# Reading a nanobody interface, one side chain at a time

The target was a NIPSNAP family protein from Rhodobacterales.

Target sequence: MLTCIIQYQIAHHKRAQFQTYARMWGEAIPRNGAELRGYFAPHEGSATLGYGIYDIPSLAEYEAYRARLAQDPLARAAFDLARDEQLLIREDRTFLHRIDRA

Starting nanobody, numbered sequentially rather than by an antibody scheme: DVQLVESGGGSVQAGGSLRLSCAASGKSLSDFVVGWFRQAPGKEREGVAAGNLRRGKAYYADSVKGRFTVSLDNAENTVYLQMNSLKPEDTALYYCAAIGPPDDDDDEGPPLNYWGQGTQVTVSS

Modelled complex:
Amino acid sequence: MLTCIIQYQIAHHKRAQFQTYARMWGEAIPRNGAELRGYFAPHEGSATLGYGIYDIPSLAEYEAYRARLAQDPLARAAFDLARDEQLLIREDRTFLHRIDRA
Amino acid sequence: DVQLVESGGGSVQAGGSLRLSCAASGKSLSDFVVGWFRQAPGKEREGVAAGNLRRGKAYYADSVKGRFTVSLDNAENTVYLQMNSLKPEDTALYYCAAIGPPDDDDDEGPPLNYWGQGTQVTVSS
């Protein structure tokens, strides 16, 4: 099981659009085979730092997931929203394995 | 809050057309990303069409491209799905959904993923 952490730098004054974007992914990510852990928007401290976090069984499943996203009209609408609103300055994706609790 | 009511489903022969309606109350759909989804028996729900219709942008599943068209009537606060050249594999329960931001910058706002109850489309050979 891998955890994908996406770190976003949200464009100034685009926090409302980021919330719509995050909610679109709340629908699209699970339907395409990843387990969404959540989306997180700025609350205190940084005004522009946000996160999306989901689990996926392996990188092979991630590749299949990416192929399914390419065919999902909601996922395509989400990519389009980000581009048209210029809502994201930066997006960094990291795949990690969880260290189990004692 | 937003309530969504679908209508316009029914039975039609292959090659026929139907127009589904999704009437919204509470808030204007032009502020939302709106989509149509469908679920056939024994299958998972799949996206049919979605987009920010106020900007005139919509995306379609490859299986319906060129046959289905989504549109928004702001005056009636209603989203339509025009389905042409229907095939038996289009038989499903069709849902509309609306996805948008909170009303205000309030973390306690209600969920903004609203779904209708669905309308049945049956396409016979």
């Amino acid at each position: 099981m891998l955890t994908c952490i996406i770190q976003y730098q949200i464009a100034h004054h685009k926090r409302a659009q980021f919330q719509t974007y995050a909610r679109m992914w709340g629908e699209a990510i699970p339907r395409n085979g990843a387990e969404l852990r959540g989306y997180f928007a700025p609350h205190e401290g940084s005004a522009t730092l946000g996160y999306g976090i989901y689990d996926i069984p392996s990188l092979a499943e991630y590749e299949a997931y990416r192929a399914r996203l390419a065919q999902d009209p909601l996922a395509r609408a989400a990519f389009d929203l980000a581009r048209d609103e210029q809502l994201l300055i930066r997006e960094d994706r990291t795949f990690l394995h969880r260290i189990d609790r004692a | 809050d937003v309530q969504l009511v679908e209508s316009g489903g029914g039975s039609v022969q292959a090659g026929g057309s139907l127009r589904l309606s999704c009437a919204a109350s509470g808030k204007s759909l032009s502020d939302f990303v709106v989509g149509w989804f469908r679920q056939a028996p024994g299958k998972e729900r799949e996206g049919v069409a979605a987009g920010n219709l106020r900007r005139g942008k919509a995306y379609y599943a490859d299986s319906v491209k060129g046959r289905f068209t989504v549109s928004l009537d702001n005056a009636e606060n209603t989203v339509y799905l025009q389905m042409n050249s229907l095939k038996p594999e289009d038989t499903a329960l069709y849902y509309c959904a609306a996805i948008g931001p909170p009303d205000d910058d309030d973390d306690e706002g209600p969920p903004l993923n609203y779904w209708g109850q669905g309308t049945q489309v049956t396409v016979s050979s």

All structures and binding outcomes here were computed predictions, and none was measured.

## Step 1: K57Y

Per the predictions, K57Y appeared to compromise binding severely. Lys57, in the binder's CDR2 loop, had formed salt bridges with the target's Asp80 and Asp84. With tyrosine there, the nanobody could not be placed reliably on the target. A neutral ring cannot replace a positive charge beside acidic residues, and its bulk may also have been hard to fit. The starting design remained the parent sequence.

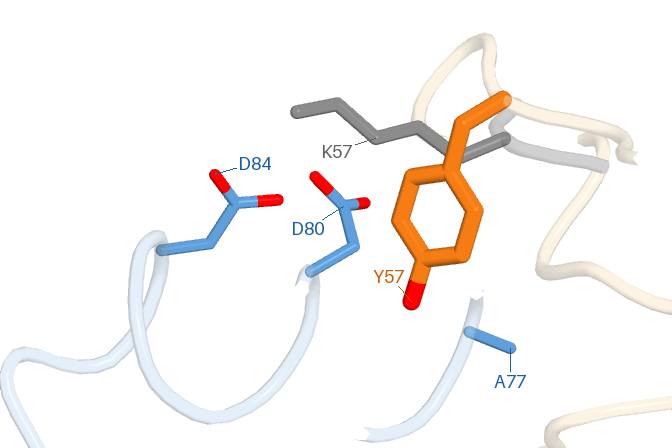
K57Y near the target's Ala77, Asp80 and Asp84, with the old side chain in gray, the new one in orange and target residues in blue. Throughout, dashed lines are the polar contacts of just the one model drawn; the discussion ignores those that don't recur across predictions.

## Step 2: G100K

Should the binder carry G100K, the prediction went, its affinity would fall steeply. Gly100, in CDR3, had only grazed the target's Thr20 and Arg23, yet the lysine variant had no dependable bound arrangement. A long side chain may have been too much for the space, and a positive charge near Arg23 could have added to the trouble. Glycine stayed.

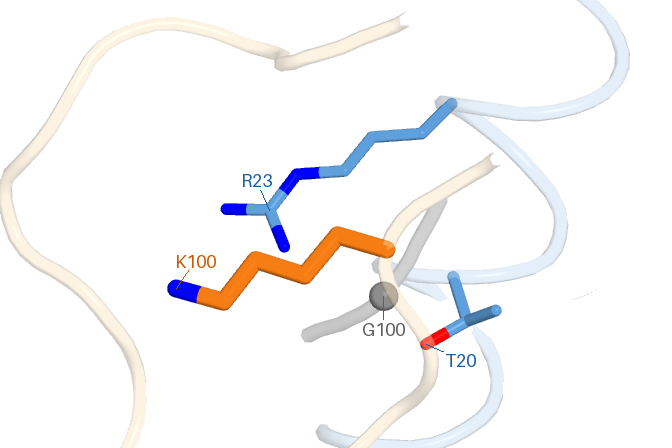
G100K beside the target's Thr20 and Arg23.

## Step 3: G100S

If G100S were made, binding would be expected to weaken. Serine still brushed the target's Thr20 but lost glycine's faint contact with Arg23, while the binder's Pro102 came to rest against the target's Ala16. That even this small, neutral side chain carried a cost suggested either a tight space or a backbone shape that glycine adopts most easily. The change was dropped.

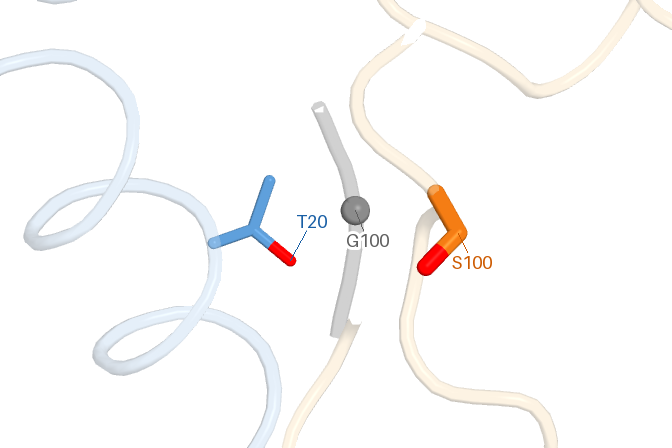
G100S next to the target's Thr20.

## Step 4: L112Y

For the L112Y variant, predicted affinity stayed about level with the parent sequence. Leu112, in CDR3, had lain against the target's Arg23, whereas tyrosine only just reached it. The binder's Arg45 also came near the target's Arg31, a pairing of like charges. The level result suggested that leucine's packing was not essential, but tyrosine offered no advantage and was not kept.

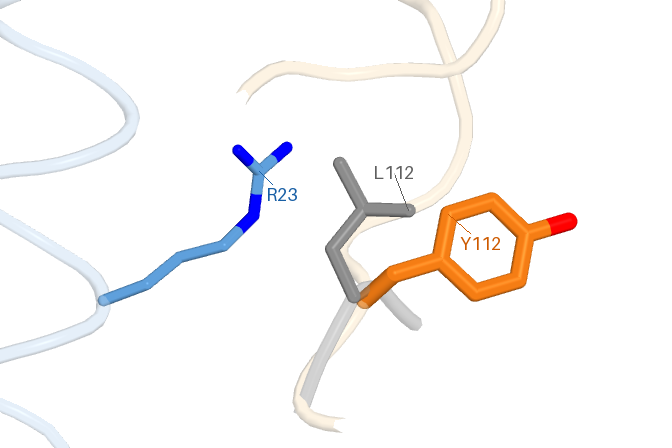
L112Y alongside the target's Arg23.

## Step 5: N113T

As for N113T, the nanobody was predicted to bind much like the parent sequence. Asn113, in CDR3, had made a hydrogen bond to the target's Glu27. Threonine preserved that bond and also nestled against the glutamate. An amide and a hydroxyl can each donate a hydrogen bond to a carboxylate, which probably made them interchangeable here. Asn113 remained.

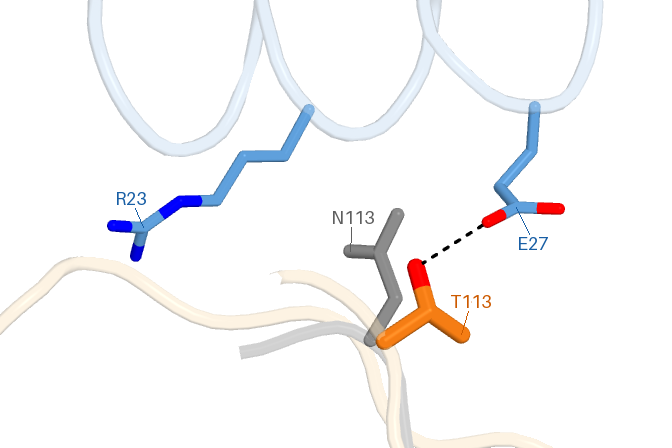
N113T with the target's Arg23 and Glu27.

## Step 6: P102L

According to the calculation, P102L appeared to boost binding. Pro102, in CDR3, had packed against the target's Gln19; leucine instead made a backbone hydrogen bond to Gln17. Elsewhere, the binder's Pro101 gained a backbone hydrogen bond to the target's Thr20, and the binder's Asn113 settled against the target's Arg23.

Proline restricts the backbone and has no amide hydrogen to donate, so replacing it plausibly let the loop fit this target helix better. P102L entered the parent sequence.

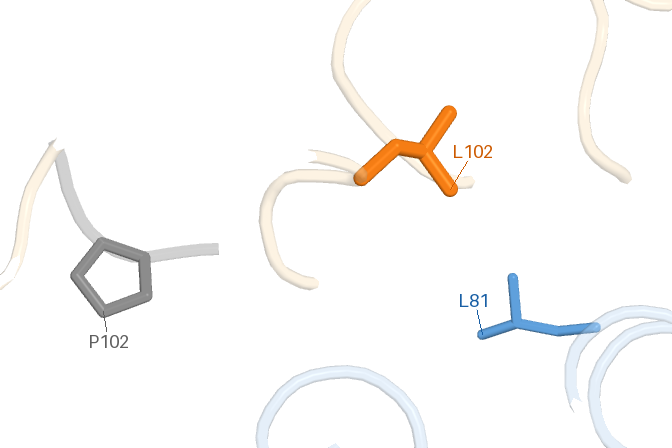
P102L near the target's Leu81, with the old binder superimposed on the new pose.

## Step 7: L112D

Were the binder to carry L112D, its computed affinity would rise. In the updated parent sequence, the binder's Leu112 only skimmed the target's Arg23, and aspartate did the same, so direct contacts did not explain the gain. A negative charge can attract arginine without close packing, however, and may have suited this spot better than a little-used hydrophobic group. L112D was carried forward with P102L.

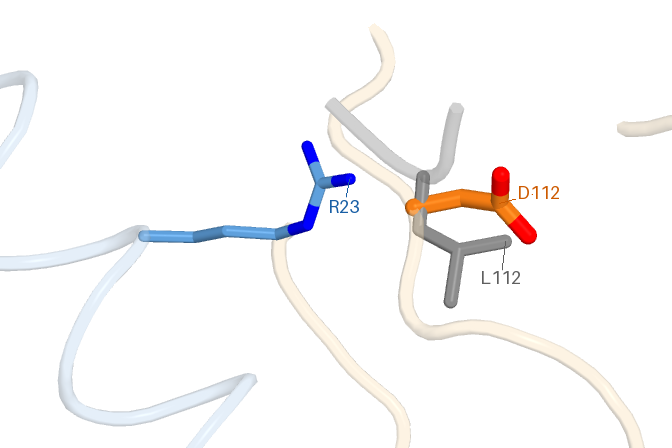
L112D beside the target's Arg23.

## Step 8: G100E

If G100E were introduced, binding would be expected to suffer badly. The binder's Gly100 now had just a glancing contact with the target's Thr20, and glutamate left the complex without a trustworthy structure. Since a negative side chain fared as poorly as the positive lysine had, crowding or backbone strain seemed a likelier cause than charge. The parent sequence stood.

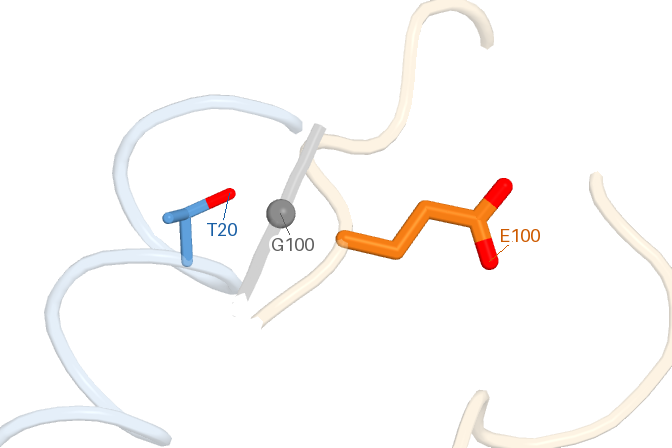
G100E near the target's Thr20.

## Step 9: P101H

For the P101H variant, modelled affinity fell relative to the parent sequence. Histidine kept the backbone hydrogen bond that Pro101, in CDR3, had made to the target's Thr20. However, the neighboring binder residue Leu102 lost its packing against the target's Leu81. The rigid proline ring may have helped aim that leucine at its hydrophobic partner. Pro101 was retained.

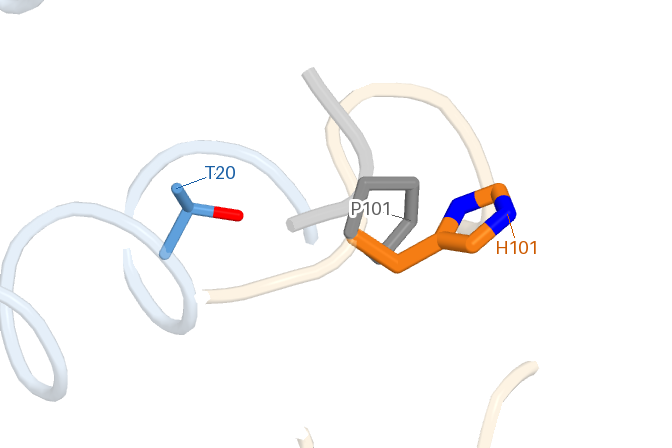
P101H next to the target's Thr20.

## Step 10: G51P

With G51P, the nanobody was predicted to bind far more loosely. Gly51, in CDR2, had made only marginal contact with the target's Ala77, and no convincing complex emerged with proline. Exchanging the most flexible residue for the most constrained may have distorted the adjoining backbone, where the binder's Ala50 met the target's Pro73 and Leu74. The change was discarded.

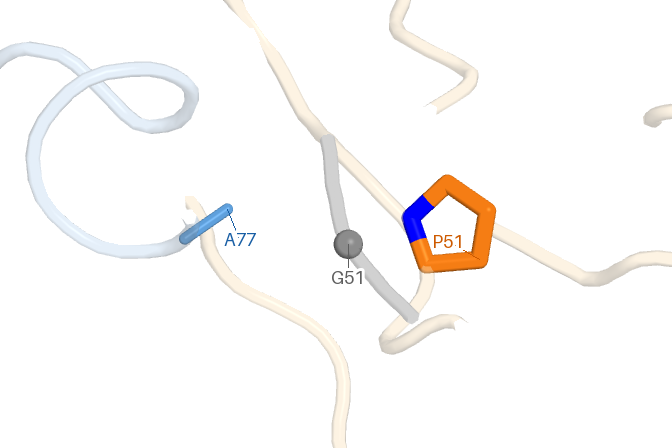
G51P beside the target's Ala77.

## Step 11: Y59V

Per the modelling, Y59V appeared to compromise binding. Tyr59, in CDR2, had stretched across the target's Pro73, Arg76, Ala77 and Asp80, and hydrogen-bonded to Asp80. Valine reached only Pro73 and Arg76.

The binder's Tyr60 gained a backbone hydrogen bond to Arg76 and its Ala61 packed against Pro73, but its Leu102 came away from the target's Leu81. These new contacts apparently could not make up for a broad ring with a polar tip lying along the helix. Tyrosine stayed.

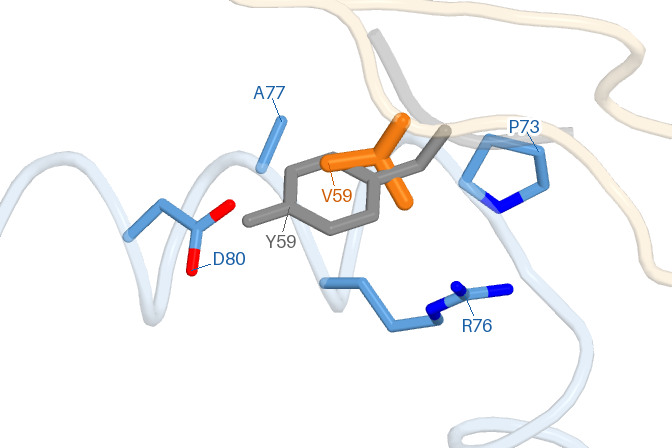
Y59V with the target's Pro73, Arg76, Ala77 and Asp80.

## Step 12: Y59G

Should the binder carry Y59G, its predicted affinity would drop sharply. Of tyrosine's packing and hydrogen bonding, glycine kept only a faint touch on the target's Pro73. The binder's Lys57 also lost its salt bridge to the target's Asp80. The decline from tyrosine to valine to glycine suggested that this position depended on how much of the helix it covered. The parent sequence was unchanged.

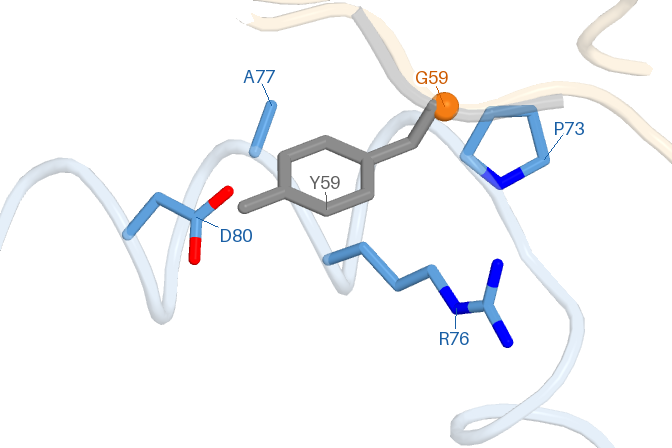
Y59G opposite the target's Pro73, Arg76, Ala77 and Asp80.

## Step 13: R55H

If R55H were made, predicted binding would be essentially untouched. Arg55, in CDR2, had leaned on the target's Asp84 and formed salt bridges with Asp84 and Glu85. Histidine made no consistent target contact, although the binder's Pro111 gained packing against the target's Thr20. Salt bridges exposed to water often contribute little, which may have applied here, or the new packing may have offset the loss. Arg55 was kept.

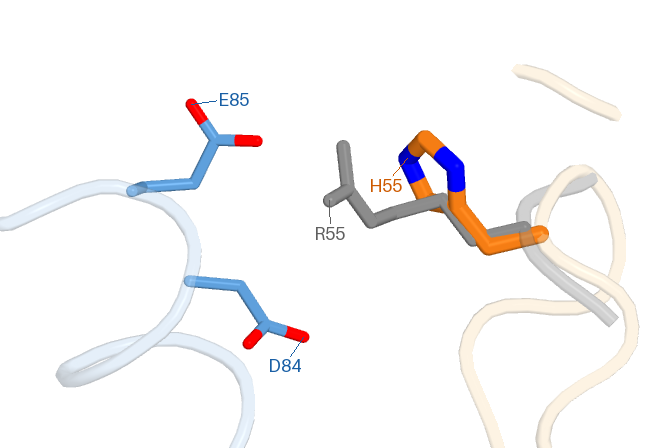
R55H near the target's Asp84 and Glu85.

## Step 14: D112E

For the D112E variant, computed affinity held roughly steady. Like the aspartate before it, glutamate at this CDR3 position made only slight contact with the target's Arg23. That fitted the idea that negative charge mattered more here than the exact length of the side chain. Asp112 stayed in the parent sequence.

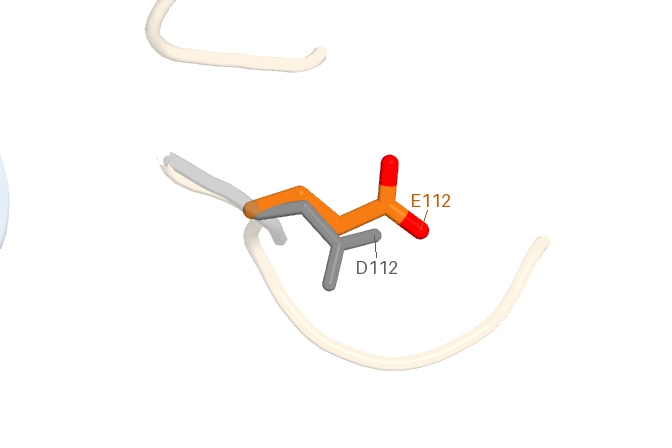
D112E, with no target residue near enough to be drawn.

## Step 15: G100N

As for G100N, the nanobody was expected to hold the target much more loosely. The binder's Gly100 had lightly touched the target's Thr20, whereas asparagine gave no reliable placement from which to read contacts. Asparagine is uncharged and shorter than lysine or glutamate, so the result again pointed toward limited room or a need for glycine's flexibility. It was not adopted.

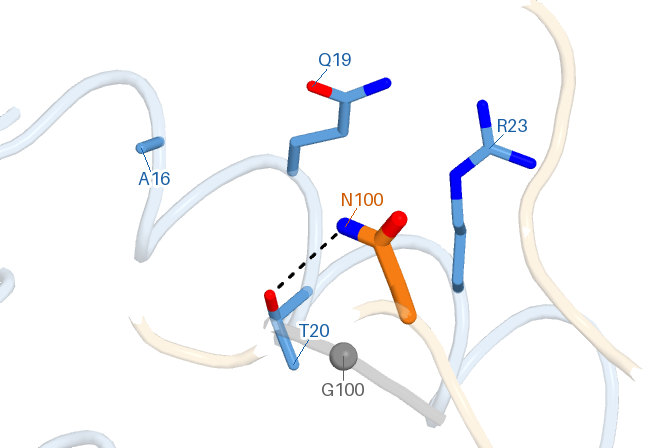
G100N among the target's Ala16, Gln19, Thr20 and Arg23.

## Step 16: P111A

In the predictions, P111A appeared to strengthen binding. Pro111, in CDR3, had packed against the target's Gln19 and Arg23, with a backbone hydrogen bond to Arg23. Alanine kept that bond, added a backbone hydrogen bond to Gln19, and packed against Gln19 and Thr20.

Alanine offers a backbone amide hydrogen and a compact methyl group, a combination that probably let the loop lie snugly along this polar helix. P111A joined P102L and L112D in the parent sequence.

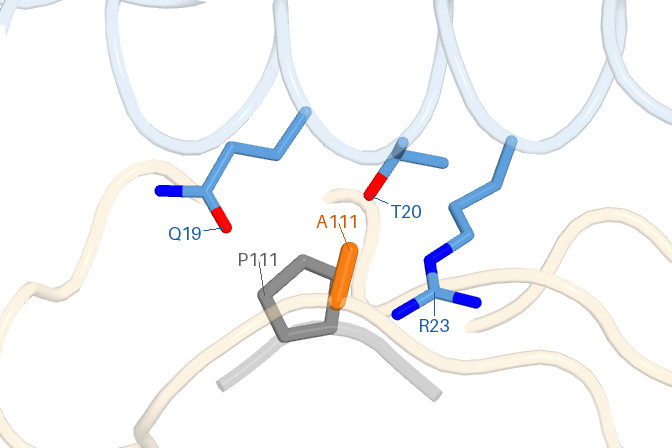
P111A with the target's Gln19, Thr20 and Arg23.

## Step 17: G100D

Were the binder to carry G100D, its modelled affinity would plunge. The light contact between the binder's Gly100 and the target's Thr20 gave way to a complex too uncertain to interpret. Aspartate had been useful at binder position 112, but here it presumably met the same geometric limits as the other replacements. Glycine was retained.

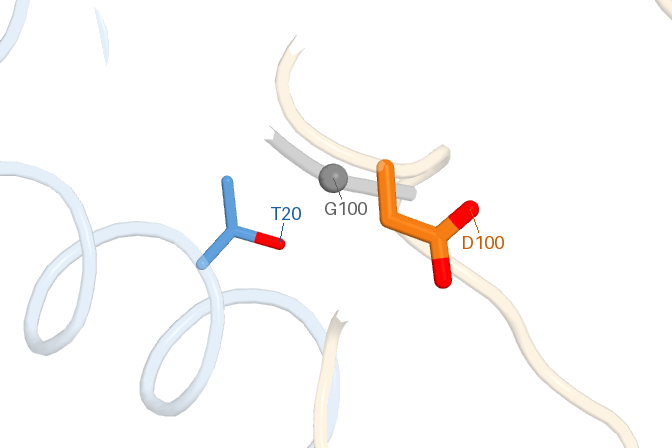
G100D beside the target's Thr20.

## Step 18: D104E

If D104E were introduced, binding would be expected to stay about the same. Asp104, in CDR3, had rested against the target's Gln17, while the longer glutamate merely brushed Ala16 and Gln17. The charge was preserved, and the lost packing seemed to count for little. The parent sequence kept its aspartate.

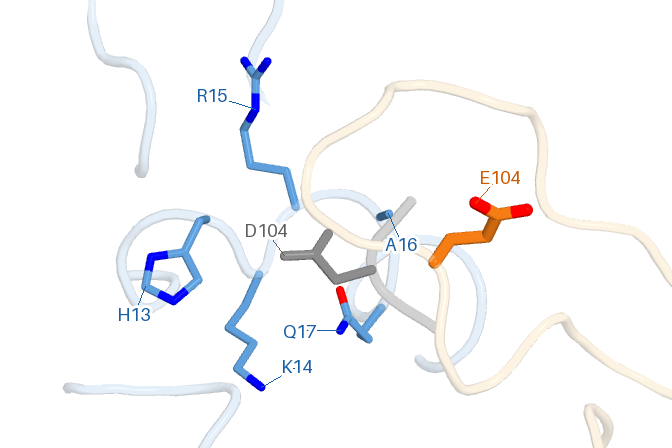
D104E near the target's His13, Lys14, Arg15, Ala16 and Gln17.

## Step 19: G100H

For the G100H variant, predicted affinity fell far below that of the parent sequence. Histidine grazed the target's Thr20 just as glycine had, but other parts of CDR3 suffered. The binder's Leu102 lost its backbone hydrogen bond to the target's Gln17, and the binder's Ala111 lost its packing against the target's Gln19 and Thr20. The ring probably displaced the surrounding loop, which would explain how a position with so little contact could matter so much. The change was rejected.

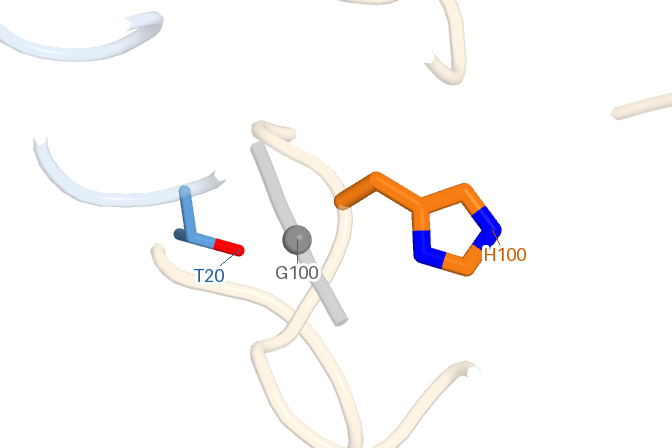
G100H next to the target's Thr20.

## The resulting design

The best design combined P102L, P111A and L112D, all in CDR3. It was predicted to bind far better than the starting nanobody, and its interface was modelled with confidence. In this structure the binder's Asp112 formed a salt bridge with the target's Arg23, supporting the electrostatic reading of step 7.

Final sequence: DVQLVESGGGSVQAGGSLRLSCAASGKSLSDFVVGWFRQAPGKEREGVAAGNLRRGKAYYADSVKGRFTVSLDNAENTVYLQMNSLKPEDTALYYCAAIGPLDDDDDEGPADNYWGQGTQVTVSS

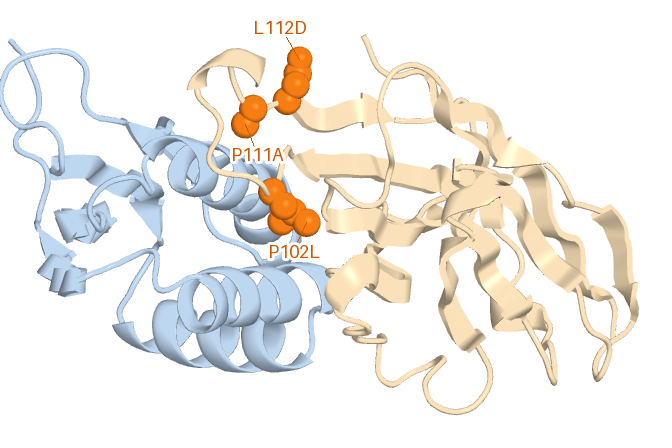
The whole final complex, with the target in pale blue, the binder in pale orange and the side chains changed by P102L, P111A and L112D as orange spheres.

## What this target wants from a binder

Along the target helix running from Pro73 to Glu85, the predictions favored a broad aromatic side chain with a hydrogen-bonding tip at binder position 59, and a positive lysine at 57 facing the acidic residues. The binder's Arg55 was more negotiable, despite its salt bridges. Its Val33, Phe37, Ala50 and Ile99 supplied hydrophobic packing around the target's Met24, Pro73 and Leu74, although their importance was never tested.

Along the target's Gln17 to Glu27 stretch, the predictions favored a CDR3 able to make backbone hydrogen bonds, with leucine at 102 and a small alanine at 111 in place of prolines. They also favored an acidic residue at 112 near the target's Arg23, and accepted either asparagine or threonine at 113 as a partner for the target's Glu27.

The predictions argued against shrinking the binder's Tyr59, trading Lys57 for tyrosine, putting proline at 51, or assuming that every proline should go, since Pro101 outperformed histidine. Most consistently, they favored leaving binder position 100 as glycine: every side chain tried there, whether small or large, charged or neutral, lowered predicted binding.